The target is the bacterial SsrA-binding protein.

Target sequence: MPRPEGRVLVAQNKKARHDYHIGDRVEAGLVLLGTEVKSLRAGRASLTDGFATIDDGEVWLRGVNIPEYKFGTHSHGPTRNRKLLLHRREIAKLEKEVANSGRTLVPLSIYFSDGYAKVEIAVATGKKDWDKRQTIAERDANREAQRALASRNKRGR

Starting binder sequence: MTDEEYRAVLFSKLEDAIVSGGSLSREDIEKLLAMGDYYLEEIDPDIDEDDDIYIMIENVKRYYRHKYLN

Predicted structure:
């Protein structure tokens, strides 16, 4: 029997949707250990503390809990950093979008798509931090405009 | 080298490739996949697809294709 077409949800990050303004989203593959695939098949994952970073042109998923399946002592930890599979164009777009301070990459959901584990990653801004950044940016832009006007008026422009 | 020792070495190398952020060279990952292919073909041809080592071989193949063949 072929694996189910479409998506089989494993976990959602409800806290992220509550705490962040969610921007652009992208689907990524995950590079997983065998025990981690088995835990996901059993429906066991937590995205609550998850985030992603981009290091040396690769995207890493961090803080996501995938419990140990076999209870082994050789585990690399349930929250180990995991490589994500994205196209080069997608990585470049994400790098550009998170270059601004206050933006982060958060996992929204993890699921199986046609038998392969996938995670949806979003560009996100904290709702409290969003409010602060807008206020500061408005003040800084206002001061620069006022300085530019003052300098221009002094020179008779 | 016994079949058990071969499996243990292969398993360790697969874990390292998956877990580390270290970039294995294309040549090194191709050697690892050749080692995986030998295991699946010659050492345990009746392996269950739910076996951890089978799953990890397939995942390293997907990573390799994504990184070097796209």
């Amino acid at each position: 029997m072929p694996r189910p077409e479409g998506r089989v949800l494993v976990a959602q990050n409800k806290k992220a949707r509550h705490d962040y303004h969610i921007g652009d989203r992208v689907e990524a593959g995950l590079v997983l250990l065998g025990t981690e695939v088995k835990s996901l098949r059993a429906g066991r994952a937590s995205l609550t503390d998850g985030f992603a970073t981009i290091d040396d042109g690769e995207v890493w998923l961090r803080g996501v809990n995938i419990p140990e399946y076999k209870f082994g002592t050789h585990s690399h930890g349930p929250t180990r950093n995991r490589k994500l599979l994205l196209h080069r164009r997608e990585i470049a777009k994400l790098e550009k979008e998170v270059a601004n301070s206050g933006r982060t990459l958060v996992p929204l959901s993890i699921y199986f798509s046609d038998g392969y584990a996938k995670v949806e990653i979003a560009v996100a801004t904290g709702k409290k931090d969003w409010d602060k950044r807008q206020t500061i940016a408005e003040r800084d832009a206002n001061r620069e405009a006022q300085r530019a006007l003052a300098s221009r008026n002094k020179r008779g422009r | 080298m016994t079949d058990e020792e071969y499996r243990a070495v292969l398993f360790s190398k697969l874990e390292d490739a998956i877990v580390s952020g270290g970039s294995l060279s294309r040549e090194d990952i191709e050697k690892l996949l050749a080692m995986g292919d030998y295991y699946l073909e010659e050492i345990d041809p009746d392996i269950d697809e739910d076996d951890d080592i089978y799953i990890m071989i397939e995942n390293v193949k997907r990573y390799y294709r994504h990184k070097y063949l796209n």

Every structure here is computed, and every verdict on binding comes from a prediction of the interface rather than a measurement.

The first mutant changes the binder's Glu15 to Thr, and the modelled interaction gets far weaker. In the parent sequence, Glu15 lies in helix 1 and rests against the target's Leu33. The mutant cannot be placed reliably on the target, so its contacts are unknown. Threonine is shorter and less comfortable in a helix, and either property could be responsible.

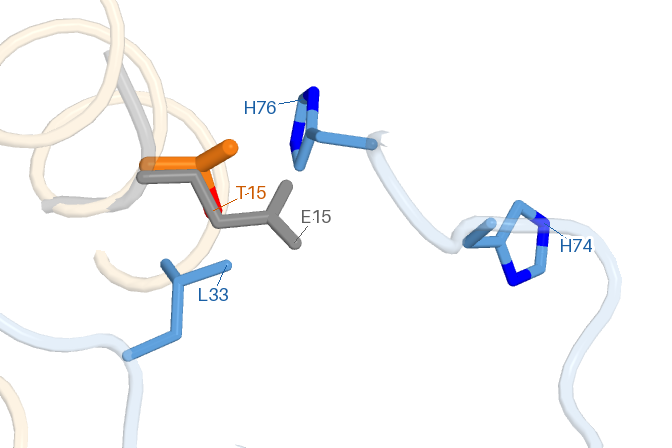
Glu15 to Thr, laid onto the parent's pose, with the old side chain in gray, the new one in orange and the target's Leu33, His74 and His76 in blue. In every panel, a dashed line is a polar contact in that particular model; a bond that most other predictions lack is treated as absent in the text.

With Arg62 to Met, in helix 3, computed binding goes up. Arginine touches the target's Tyr116 but holds its positive charge near the like charge of Lys118. Methionine keeps Tyr116 and adds the target's Val31 and Leu85, although the binder's Tyr63 loses touch with Lys83. The gain probably comes from relieving repulsion and covering more hydrophobic surface. This mutant becomes the parent sequence.

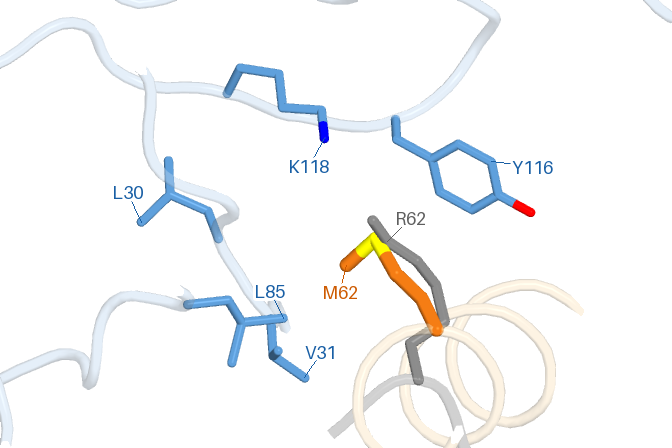
Arg62 to Met, with the target's Leu30, Val31, Leu85, Tyr116 and Lys118.

Changing the binder's loop residue Asp50 to Asn leaves the modelled interaction about the same. Aspartate makes a backbone hydrogen bond to the target's Lys38 and a salt bridge with Arg41. Asparagine preserves the first and replaces the second with a hydrogen bond, which suggests that a neutral polar partner serves Arg41 about equally well. The parent keeps Asp50.

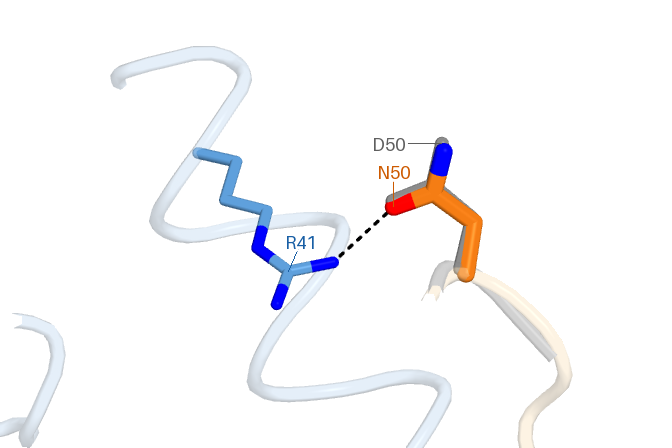
Asp50 to Asn beside the target's Arg41.

Next door, Glu49 to Lys scores level with the parent sequence. Neither side chain makes a lasting contact with the target, which likely explains why even a charge reversal passes unnoticed. The mutation is not carried forward.

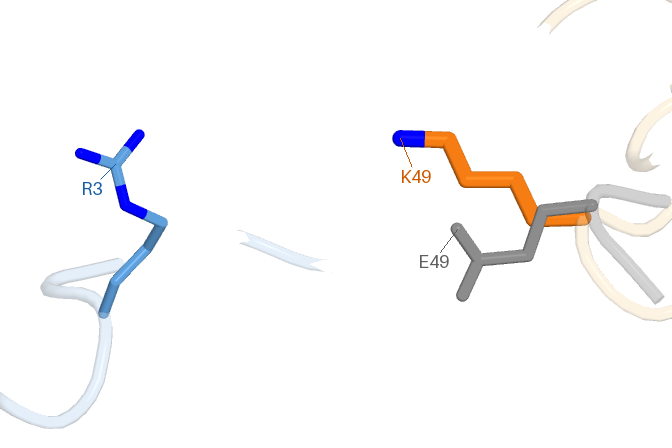
Glu49 to Lys, with the target's Arg3.

When His66 in helix 3 is changed to Met, computed binding goes down. Histidine lies against the target's Leu85, Leu86 and His87 and hydrogen-bonds to the Leu86 backbone. Methionine retains only Leu85, and the binder's Met62 loses its own contact with that residue. A flexible chain seems to cover this target loop less well than a flat ring, so His66 stays.

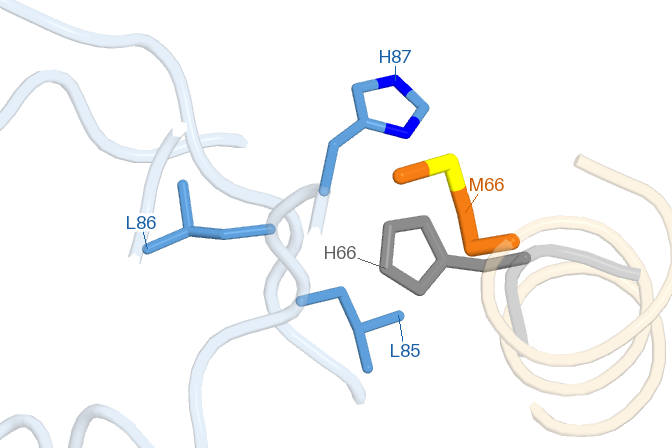
His66 to Met, with the target's Leu85, Leu86 and His87.

Met56 to Asp, also in helix 3, scores far below the parent sequence. Methionine packs against the target's Leu33, whereas aspartate gives up that contact and hydrogen-bonds to the backbone of Gly34. The binder's Tyr63 regains the target's Lys83, but Met62 loses Val31. One hydrogen bond is apparently poor compensation for lost packing and a charge placed beside a leucine. The mutant is dropped.

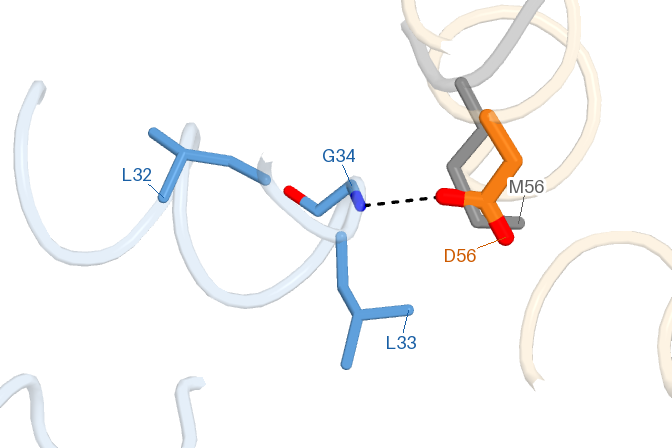
Met56 to Asp, with the target's Leu32, Leu33 and Gly34.

The mutation Asn59 to Gln makes the modelled interaction stronger. From the middle of helix 3, asparagine hydrogen-bonds to the backbone of the target's Leu32. Glutamine keeps that bond and also nestles against Leu32 and Val37. Its extra methylene group appears to add packing without sacrificing the polar contact. Gln59 joins Met62 in the parent sequence.

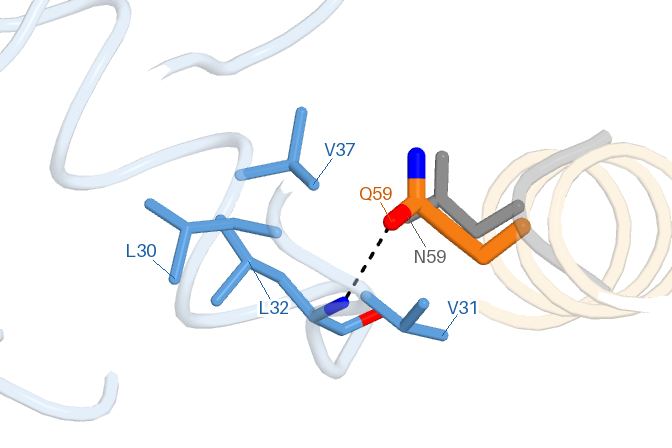
Asn59 to Gln, with the target's Leu30, Val31, Leu32 and Val37.

Back at binder position 56, Met56 to Leu sends computed binding down. Both side chains touch the target's Leu33, but in the mutant the binder's Asp52 no longer sits against Gly34. Branched leucine may fit the space less well than flexible methionine and nudge the helix. Taken with the aspartate result, this suggests that shape matters here as well as hydrophobicity. Met56 is retained.

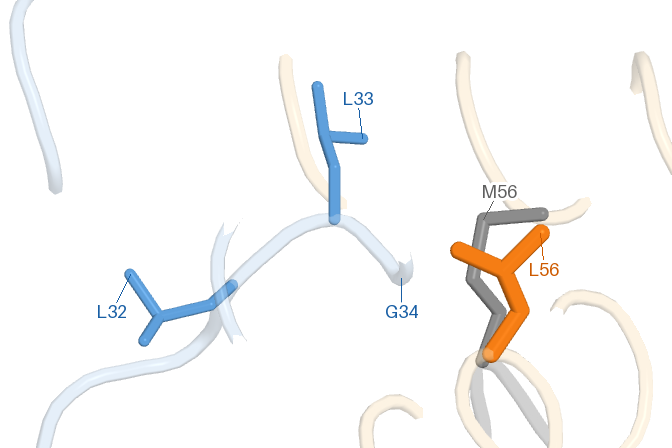
Met56 to Leu, with the target's Leu32, Leu33 and Gly34.

A double mutant combines Asp50 to Phe in the loop with Tyr63 to Trp in helix 3, and it scores below the parent sequence. Phenylalanine keeps the backbone hydrogen bond to the target's Lys38 but offers no polar partner to Arg41. Tryptophan touches the target's Val31 and Leu85, just as tyrosine does. The lost Arg41 contact is a plausible cause, but the larger ring at position 63 could also contribute. Neither mutation is kept.

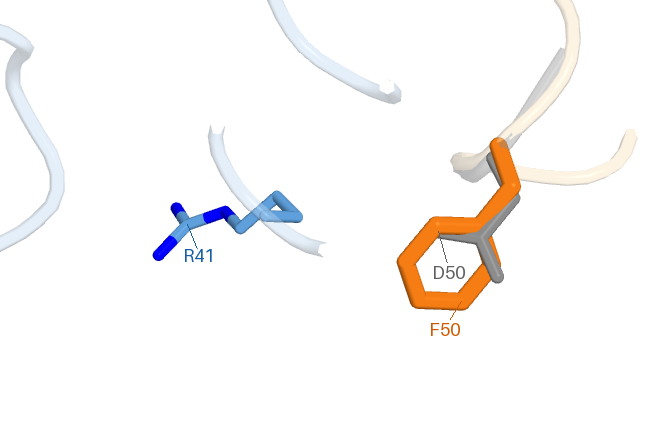
Asp50 to Phe beside the target's Arg41.

Ile55 to Pro together with Gln59 to His makes the modelled interaction far weaker. In the parent, Ile55 fits against the target's Gly34, Val37 and Lys38, while Gln59 grips Leu32 and Val37 one helical turn away. The prediction finds no dependable binding position for the mutant. Proline may distort helix 3, and histidine may miss the Leu32 backbone, but their effects cannot be separated. The parent sequence stands.

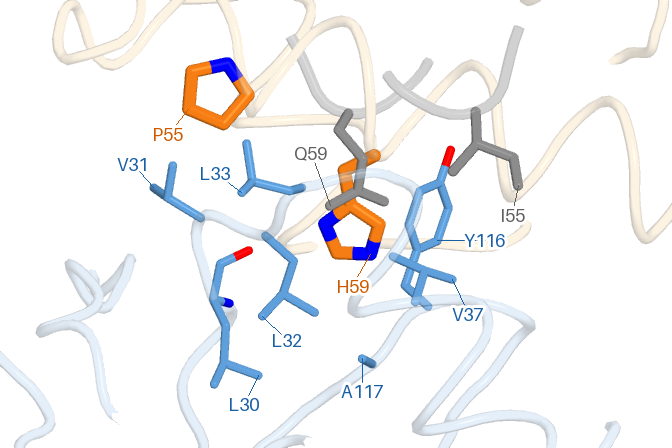
Ile55 to Pro and Gln59 to His, with the target's Leu30 to Leu33, Val37, Tyr116 and Ala117.

After Lys13 to Arg in helix 1, computed binding is essentially unchanged. The mutation preserves the positive charge, and neither residue engages the target consistently, so there is presumably little to gain or lose. Lys13 remains.

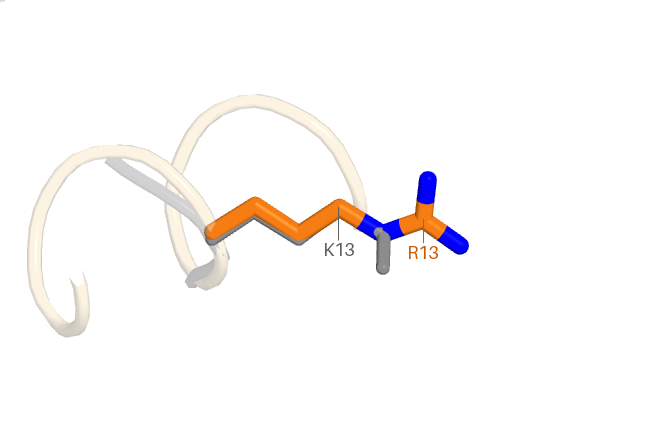
Lys13 to Arg, with no target residue close enough to be drawn.

Further along helix 1, Val19 to Ala scores below the parent sequence. Valine contacts the target's Leu33, His76 and Arg80, while alanine only grazes Arg80. Removing two methyl groups probably leaves a gap at this edge of the interface, and the parent keeps its valine.

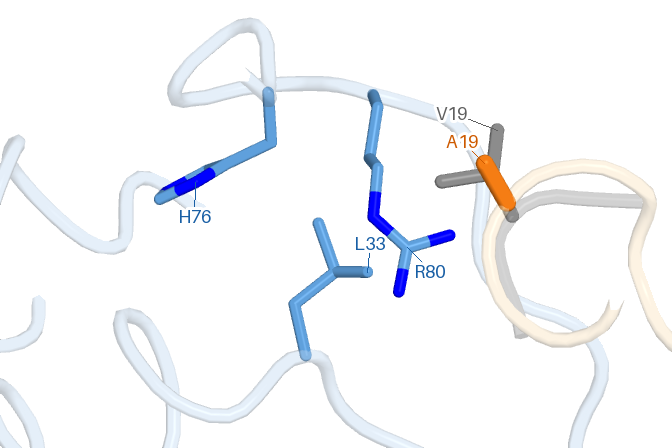
Val19 to Ala, with the target's Leu33, His76 and Arg80.

For Asp50 to Glu, the modelled interaction holds steady. The longer side chain still forms a salt bridge with the target's Arg41, and the backbone hydrogen bond to Lys38 survives. Along with the asparagine mutant, this suggests that the binder's loop accepts some variation in length and charge among polar residues. Asp50 stays in place.

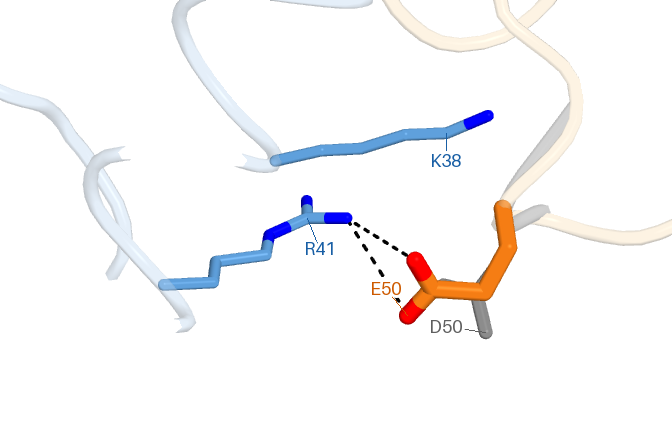
Asp50 to Glu, with the target's Lys38 and Arg41.

Computed binding goes down sharply with Gln59 to Gly. The hydrogen bond to the target's Leu32 backbone disappears, as does the packing against Leu32 and Val37, leaving only a faint touch on Val31. Glycine has no side chain to fill the site and may also loosen helix 3. The parent sequence keeps Gln59.

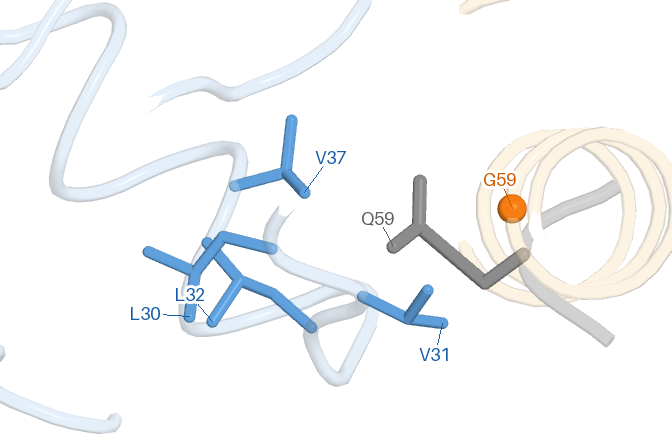
Gln59 to Gly, with the target's Leu30, Val31, Leu32 and Val37.

Two mutations in helix 1, Glu15 to Asp and Ile18 to Thr, together score far below the parent sequence. In the current parent, Glu15 leans on the target's Leu33 and forms a salt bridge with Lys70, while Ile18 covers Val31, Leu32 and Leu33. The mutant has no trustworthy modelled placement. Shortening position 15 may hurt, as the earlier threonine suggests, and so may putting a hydroxyl group against a hydrophobic stretch. Neither can be singled out, and both are discarded.

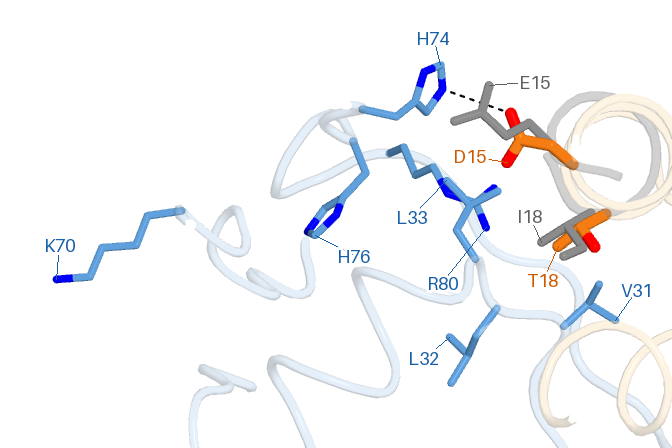
Glu15 to Asp and Ile18 to Thr, with the target's Val31 to Leu33, Lys70, His74, His76 and Arg80.

Pairing Glu58 to Asp with His66 to Phe, both in helix 3, makes the modelled interaction stronger. Glu58 has no stable target contact in the parent, whereas aspartate touches the target's Tyr116 and hydrogen-bonds to it. Phenylalanine gives up histidine's hydrogen bond to the target's Leu86 backbone but lies across Leu85, Leu86 and His87, adding His87 relative to this parent. That fits the idea that a ring suits this loop better than methionine, though either mutation could account for the gain. Both are carried forward.

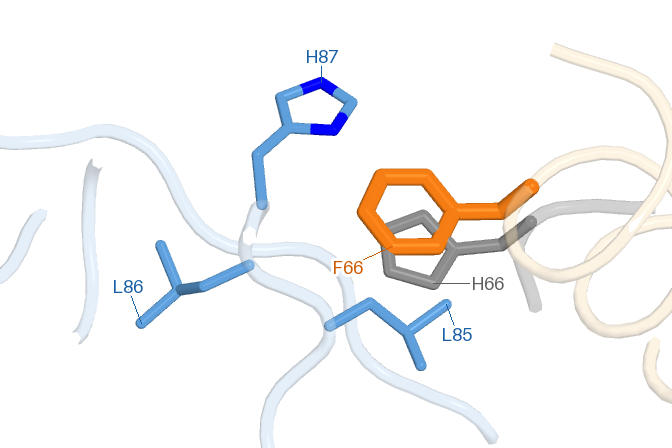
His66 to Phe, with the target's Leu85, Leu86 and His87.

This mutant is the best design of the series and scores far above the starting binder, with a confidently predicted interface. It carries Glu58 to Asp, Asn59 to Gln, Arg62 to Met and His66 to Phe, all in helix 3. Its model also shows a backbone hydrogen bond from the binder's Gly21 to the target's Lys83, and a hydrogen bond from the binder's Arg65 to the target's Tyr116.

Final binder sequence: MTDEEYRAVLFSKLEDAIVSGGSLSREDIEKLLAMGDYYLEEIDPDIDEDDDIYIMIDQVKMYYRFKYLN

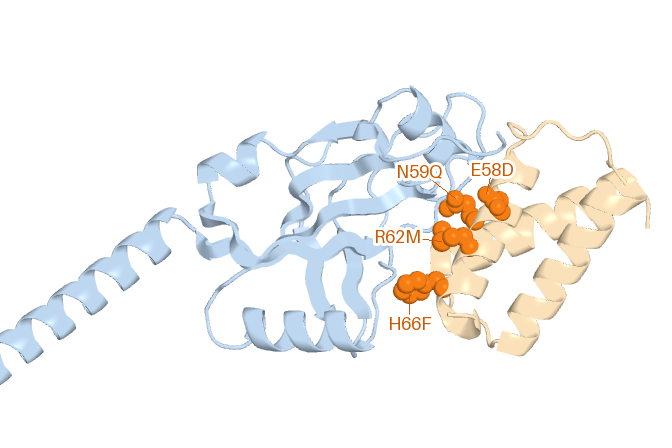
The whole final complex, with the target in pale blue, the binder in pale orange and the side chains that differ from the start as orange spheres.

The predictions favor a binder that closely covers the target's hydrophobic stretch from Val31 to Leu33. Binder residues Glu15, Ile18, Val19 and Met56 all meet Leu33, with a long side chain preferred at 15, more bulk than alanine at 19, and methionine over leucine or aspartate at 56. Position 59 does best with glutamine, which both bonds to the target's Leu32 backbone and packs against Val37. Ile18 and Ile55 look worth preserving, although each is changed only in a double mutant.

Toward the target's Leu85 and Tyr116, the models favor an uncharged, hydrophobic residue such as methionine at binder position 62. They also favor an aromatic ring at 66 and aspartate at 58, with the caveat that Phe66 and Asp58 are tested only together. Position 50 accepts Asp, Asn or Glu as a partner for the target's Arg41, while the mutations at 13 and 49 make no appreciable difference. The changes to avoid, by these predictions, are shrinking the side chains around the target's Leu32 and Leu33, putting a negative charge at binder position 56 or a positive one near the target's Lys118, and placing glycine, or probably proline, in the binding face of helix 3.